Interviewer: The target is the Mth938-like domain-containing protein from Profftella.

Target sequence: MELKKIINTKHQTIVAYTNYGVKFRNGIFYTKSFLVSPEIDPIFWSINKYNFLTKKDFIHISKFNPSVVILGTGNIQHFIHPKLTYILTQKNIGIECMNNQAACRTYNILVSDDIKAMLALILD

Starting nanobody sequence: QVQLVESGGGLVRTGGSLRLSCAASGSAYGYLRFKWYRQAPGLQREWIATIDNRGNLKYASSVEGRFTGSRENEETVYLYLNNLEPEDTAVYYCEVFVLSTLGKYWGQGTQVTVSS

Backbone model:
Amino acid sequence: MELKKIINTKHQTIVAYTNYGVKFRNGIFYTKSFLVSPEIDPIFWSINKYNFLTKKDFIHISKFNPSVVILGTGNIQHFIHPKLTYILTQKNIGIECMNNQAACRTYNILVSDDIKAMLALILD
Amino acid sequence: QVQLVESGGGLVRTGGSLRLSCAASGSAYGYLRFKWYRQAPGLQREWIATIDNRGNLKYASSVEGRFTGSRENEETVYLYLNNLEPEDTAVYYCEVFVLSTLGKYWGQGTQVTVSS
Repeated sequence: MELKKIINTKHQTIVAYTNYGVKFRNGIFYTKSFLVSPEIDPIFWSINKYNFLTKKDFIHISKFNPSVVILGTGNIQHFIHPKLTYILTQKNIGIECMNNQAACRTYNILVSDDIKAMLALILD
Repeated sequence: QVQLVESGGGLVRTGGSLRLSCAASGSAYGYLRFKWYRQAPGLQREWIATIDNRGNLKYASSVEGRFTGSRENEETVYLYLNNLEPEDTAVYYCEVFVLSTLGKYWGQGTQVTVSS
């Protein structure tokens, strides 16, 4: 039956990034910050601005053991001090910071190539 | 510029073993995932193994139990080919995904020939 081909790509990918939030392929729309990976549905994340990030946030992210973290810091890219992300480097987890539109696009590319990426997206 | 070099191919008798190597260069970081493929004469390229930057491994059913992948470091992976049969004769290719370019790169391939 042809149905097998139709459902080969099960990963939750992002279909729209707007001023009001993020829409996923399954139609669900998120207006608050979240964490997501191919293996999990989006998880609420209480951070609403990049400068509220702490080491504890990155320790939490590291426990998901992703290959790479894509951090969307808002409408523009913001600098994140390496002291905050050190746990990721110790565990050989990649991290890239960028604006949210680029982060969503990058996440989709990584997921489509079988990479266990985590998107950490800050929405204010 | 990112480059991949496969090596370790050769001629071997049925039942023999080989170790293939794949070495990437041209980026300081971000070699996220390696894949091994092979292409026998007249056939489509076949995926055979995936090795990610966390050491996780996946294999095609056609080679599981006979082939073993490993990752030596960020830039180098191996594929151990055991109990080789003439049907394993192919050019073996390595592919890498590089984060810094969001691109995939292939090597020139290494020939494996299994004689009766």

All structures and outcomes here are computed predictions, untested by experiment.

Numbering sequentially along each chain, what is the verdict on the binder substitution D52N: tighter, looser or the same?

Designer: Looser, by prediction, so the starting sequence remains the working design. In CDR2, both Asp52 and Asn52 only graze target Ser67, which explains little. The losses come in CDR1: Arg33 lets go of target Asp113 and Ile115, and binder Lys35 loses its salt bridge to target Asp114.

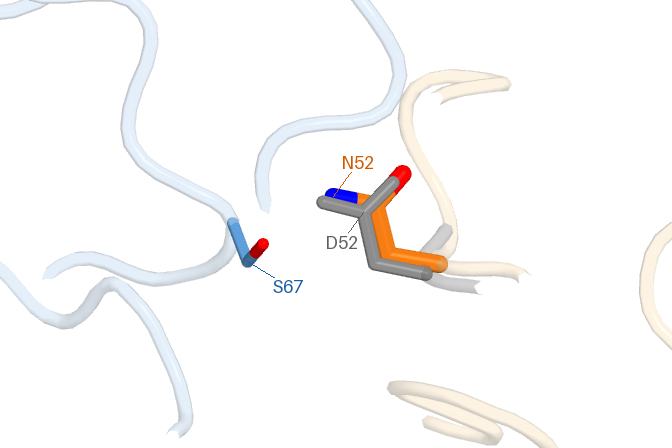
D52N beside target Ser67, with the old side chain gray, the new one orange and the target blue. These views use one predicted model apiece and draw its polar contacts as dashes; the text follows the consensus of the predictions, so the two can differ.

Interviewer: Does the R54L mutant bind less or more avidly than the working design?

Designer: More avidly, the prediction says, and it becomes the working design. In CDR2, Arg54 hydrogen-bonds to target Asn65 and the Lys91 backbone. Leucine gives up those bonds, still rests against target Ser67 and Ile93, and adds Asn92. A compact hydrophobic side chain may suit this patch better than a long charged one.

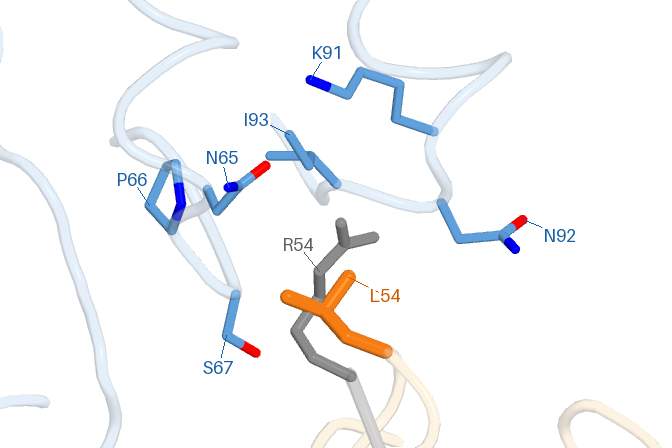
R54L among target Asn65, Ser67, Lys91, Asn92 and Ile93.

Interviewer: Does L54F with L99D weaken the interaction?

Designer: Yes, the predicted interaction weakens greatly, and no reliable pose emerges. Leu99 in CDR3 lies against target Val68, Glu96 and Leu110, so aspartate would put a negative charge beside a glutamate and two hydrophobic residues. Phenylalanine also adds bulk near target Ile93, and either change could be responsible.

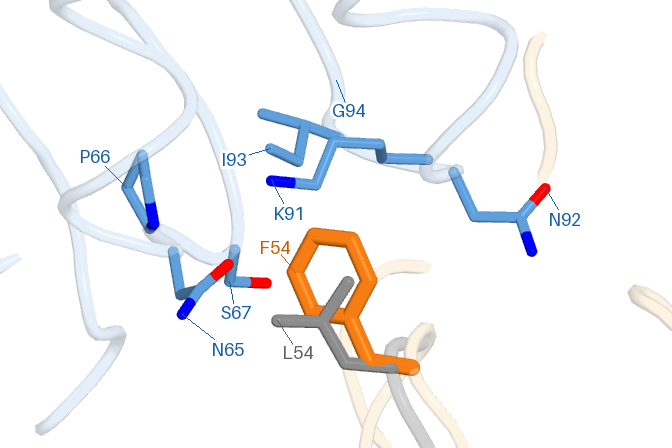
L54F overlaid on the earlier pose, near target Ser67, Asn92 and Ile93.

Interviewer: Is F97N with L99K an upgrade?

Designer: No, a large predicted downgrade, with no dependable placement of the binder. Phe97 in CDR3 sits against target Leu110, Asp113 and Ile115, sharing Leu110 with binder Leu99. Making both positions polar probably strips away a joint hydrophobic surface, though their effects cannot be separated here.

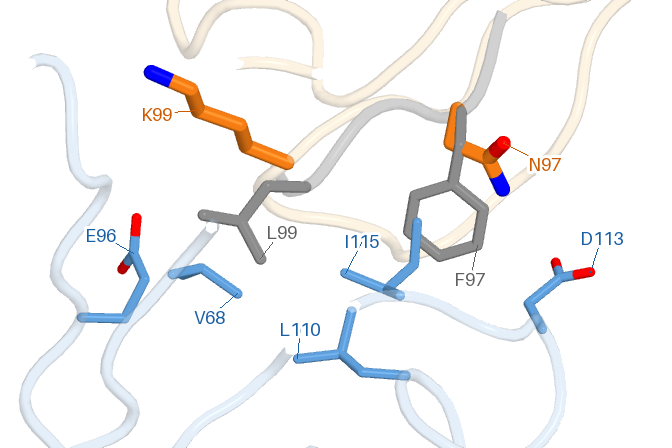
F97N and L99K overlaid on the earlier pose, with target Val68, Glu96, Leu110 and Ile115.

Interviewer: How does F97K alone change binding?

Designer: It severely erodes predicted binding, leaving the pose uncertain. This isolates binder position 97. Lysine replaces a flat ring with a flexible, charged chain, which presumably covers target Leu110 and Ile115 poorly. Any attraction to nearby target Asp113 seems unable to compensate.

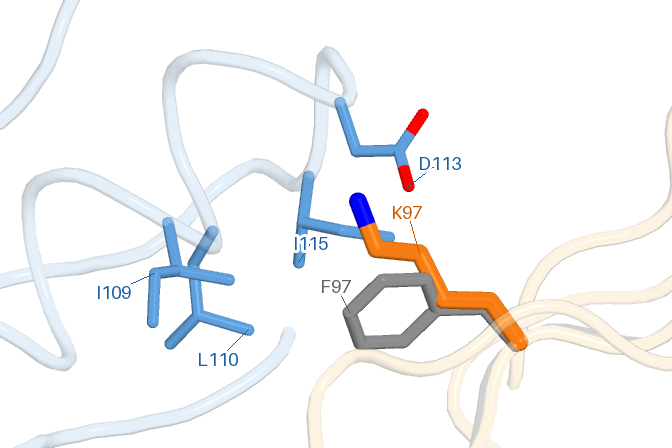
F97K overlaid on the earlier pose, with target Ile109, Leu110, Asp113 and Ile115.

Interviewer: Could F97L with L102F weaken the interaction?

Designer: Yes, it is expected to weaken it sharply. The new contacts cannot be trusted, but in the working design CDR3's Leu102 leans on the target helix at Thr106, Ile109 and Leu110. Both substitutions stay hydrophobic, which suggests that size and shape also matter at one or both positions.

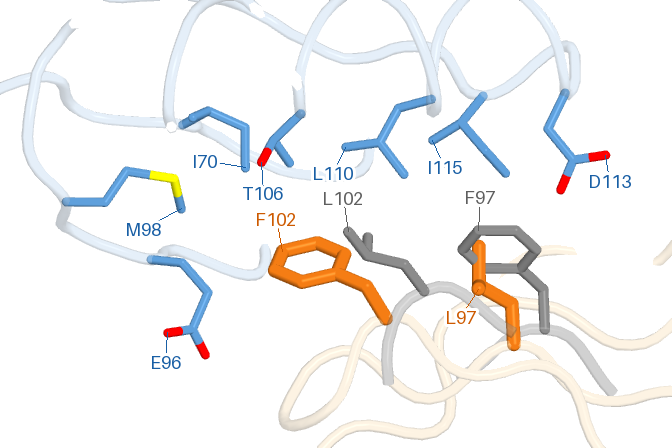
F97L and L102F with target Thr106, Leu110, Asp113 and Ile115.

Interviewer: Your verdict on Y29H with L32F: tighter, looser or the same?

Designer: Much looser in the prediction, without a convincing pose. In CDR1, Tyr29 hydrogen-bonds to target Glu96, while binder Leu32 touches target Val68. The shorter histidine might not reach the glutamate, and phenylalanine might crowd the valine, but the pair does not tell us which matters.

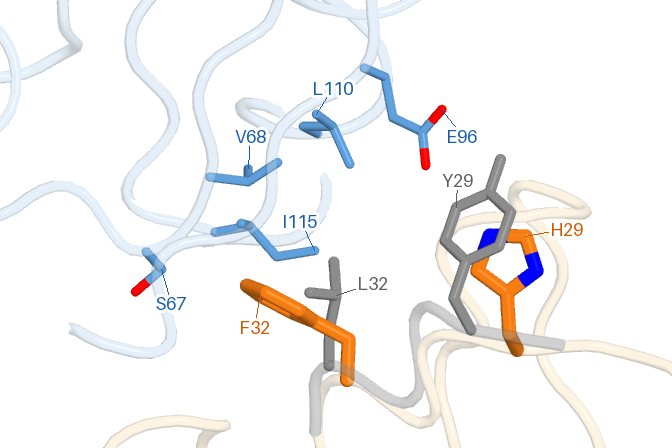
Y29H and L32F with target Ser67, Val68, Glu96 and Ile115.

Interviewer: Does the mutant with E95Q and L99I bind less or more avidly?

Designer: More avidly, as computed, and both join R54L in the working design. Binder Ile99 keeps target Glu96 and Leu110 but loses Val68 here. Neither Glu95 nor Gln95 in CDR3 touches the target consistently, so contacts do not explain the gain. Binder Glu95 lies near target Asp113 in the starting design, so removing its charge may ease repulsion, but neither substitution is tested alone.

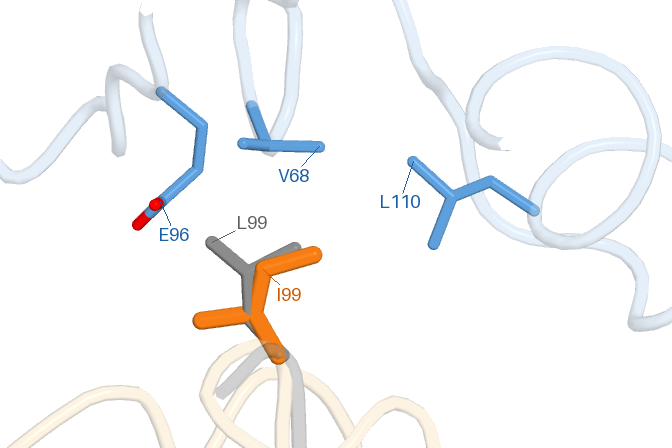
L99I with target Val68, Glu96 and Leu110.

Interviewer: Does L54F with K104R weaken the interaction?

Designer: Yes, the modelled interaction is far weaker. In CDR3, Arg104 preserves the salt bridge that lysine makes to target Asp113. Binder Phe54 keeps target Ile93 but exchanges Ser67 and Asn92 for Pro66. These modest changes hardly account for so large a drop.

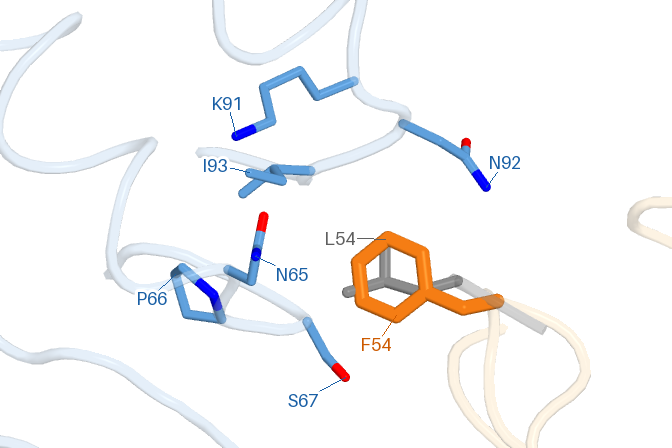
L54F with target Pro66, Ser67, Asn92 and Ile93.

Interviewer: Is L54F by itself an upgrade?

Designer: No, a large predicted downgrade, so this substitution is harmful even without K104R. The ring retains leucine's contacts with target Ser67, Asn92 and Ile93 and adds Pro66, so lost contacts are not the explanation. Perhaps a rigid aromatic ring fits these target loops less comfortably than leucine does.

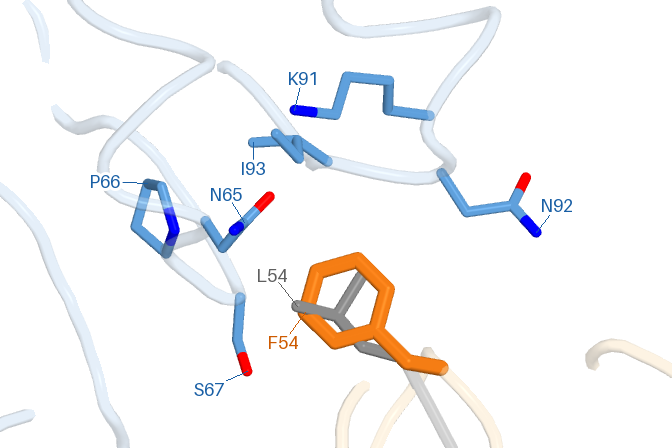
L54F among target Asn65, Pro66, Ser67, Asn92 and Ile93.

Interviewer: Briefly, how does Y29F change binding?

Designer: It erodes predicted binding, so tyrosine stays. Phenylalanine lacks only the hydroxyl, and without it the hydrogen bond to target Glu96 disappears and the ring scarcely reaches that residue. That bond is probably what makes tyrosine useful here.

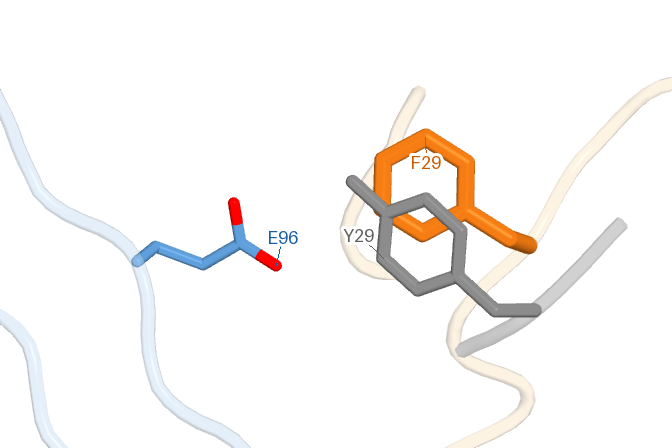
Y29F beside target Glu96.

Interviewer: Could I99K with K104Y weaken the interaction?

Designer: Yes, the prediction is a steep weakening, with no credible pose. Lysine at binder position 99 could in principle pair with target Glu96, but it would also bring charge against hydrophobic Leu110. Binder Tyr104 cannot form the salt bridge to target Asp113. Both changes may contribute.

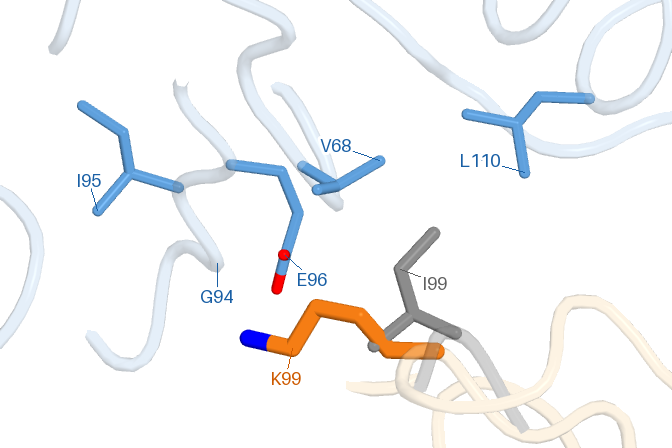
I99K overlaid on the earlier pose, with target Val68, Glu96 and Leu110.

Interviewer: And L32I with N56R: tighter, looser or the same?

Designer: Tighter, by prediction, and both enter the working design. Asn56 in CDR2 has no lasting contact, whereas arginine hydrogen-bonds to target Ser67 and the Asn65 backbone, despite the positive charge of target Lys116 nearby. Binder Ile32 keeps target Ile115 and loses Val68. Arginine's reach is a plausible source of the gain, though the credit belongs to the pair.

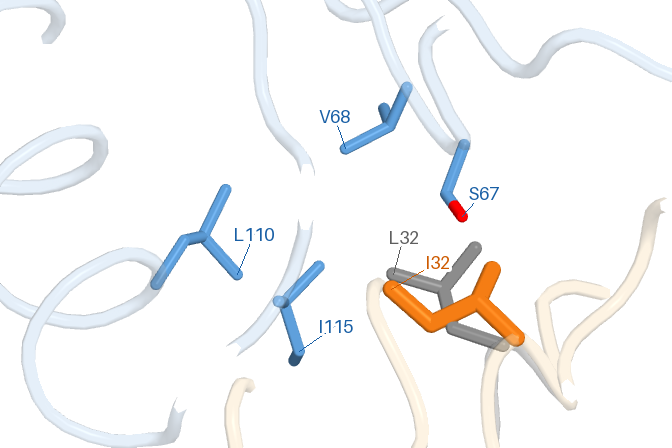
L32I with target Ser67, Val68, Leu110 and Ile115.

Interviewer: Would R33S with L102N bind less or more avidly?

Designer: Far less avidly, as modelled, and its pose is unresolved. In the working design, Arg33 holds target Asp113 through both a salt bridge and a backbone hydrogen bond, while binder Leu102 meets target Thr106. Serine is short and uncharged, and asparagine is polar, so either attachment could suffer.

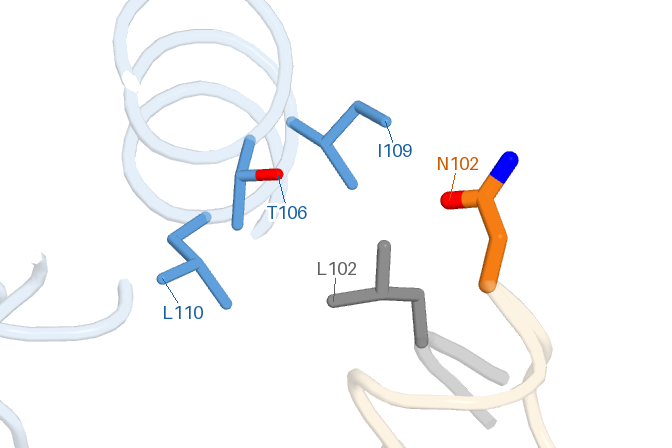
L102N overlaid on the earlier pose, with target Thr106, Ile109 and Leu110.

Interviewer: Does I99N with L102K weaken the interaction?

Designer: Yes, it is predicted to weaken it drastically, with no trustworthy arrangement of the complex. The working design's Ile99 now touches target Val68, Glu96 and Leu110, and its Leu102 touches target Thr106. Polar and charged replacements probably spoil the hydrophobic face that CDR3 presents.

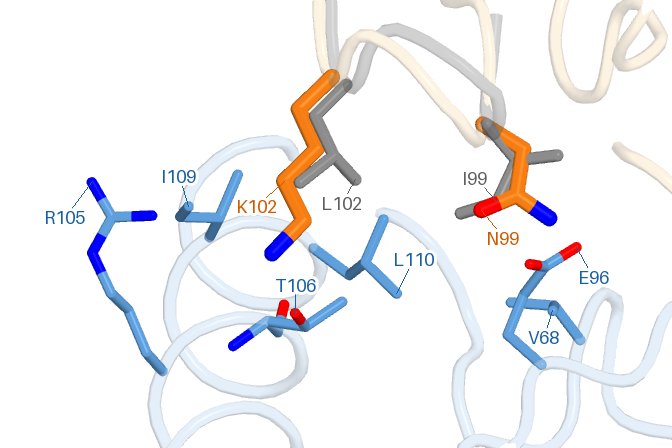
I99N and L102K overlaid on the earlier pose, with target Val68, Glu96, Thr106 and Leu110.

Interviewer: Is F97Y with I99V an upgrade?

Designer: No, a large computed downgrade, and the binder shifts. Its Tyr97 leaves target Leu110, Asp113 and Ile115 for Ile109 and a hydrogen bond to Thr106. Binder Val99 keeps target Glu96 but trades Val68 and Leu110 for Met98, while binder Tyr29 and Arg33 lose their hydrogen bonds. The added hydroxyl, the smaller valine or both may unsettle the original fit.

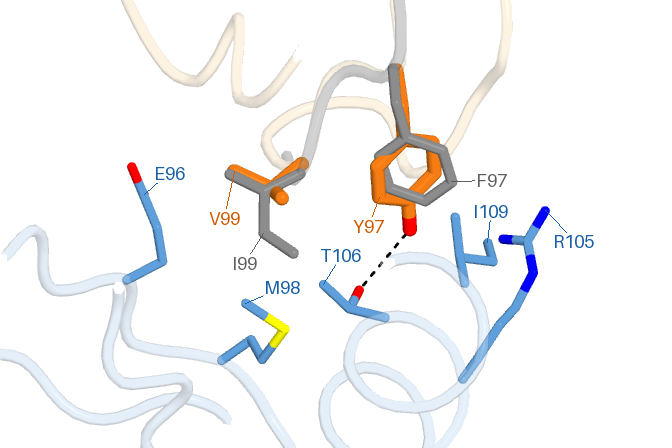
F97Y and I99V, with the old binder overlaid on the new pose, near target Glu96, Met98, Thr106 and Ile109.

Interviewer: Which design comes out best overall?

Designer: The one carrying L32I, R54L, N56R, E95Q and L99I. It is predicted to be far better than the start, with a confidently modelled interface.

Final sequence: QVQLVESGGGLVRTGGSLRLSCAASGSAYGYIRFKWYRQAPGLQREWIATIDNLGRLKYASSVEGRFTGSRENEETVYLYLNNLEPEDTAVYYCQVFVISTLGKYWGQGTQVTVSS

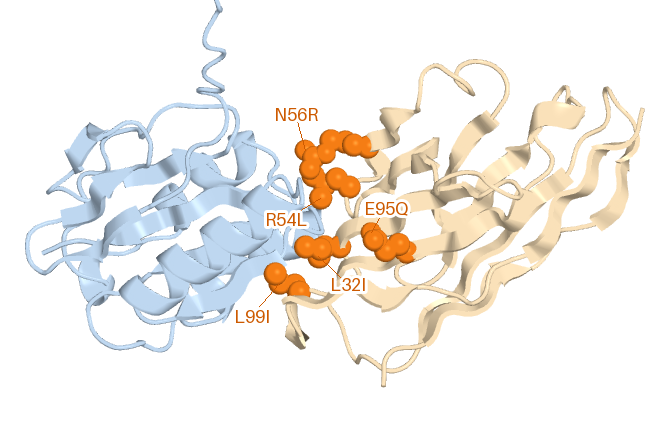
The whole final complex, with the target pale blue, the binder pale orange and side chains that differ from the start as orange spheres.

Interviewer: What does this target want from a binder?

Designer: The predictions favor a closely fitted hydrophobic surface over target Val68, Thr106, Leu110 and Ile115, supplied by binder Phe97, Ile99, Ile32 and Leu102. Of these, only position 97 is probed alone.

Around that surface, they favor polar partners for the target's acids: binder Tyr29 for target Glu96, and binder Arg33 and Lys104 for target Asp113. In CDR2, they prefer leucine at 54 against target Ile93, with binder Asp52, Asn53 and Arg56 hydrogen-bonding to target Ser67. Neutral glutamine at binder position 95 also belongs to a favored pair.

They argue against polar or charged residues at binder positions 97, 99 and 102, although most of that evidence comes from paired substitutions. They also disfavor phenylalanine at 54, asparagine at 52 and removing the hydroxyl at 29.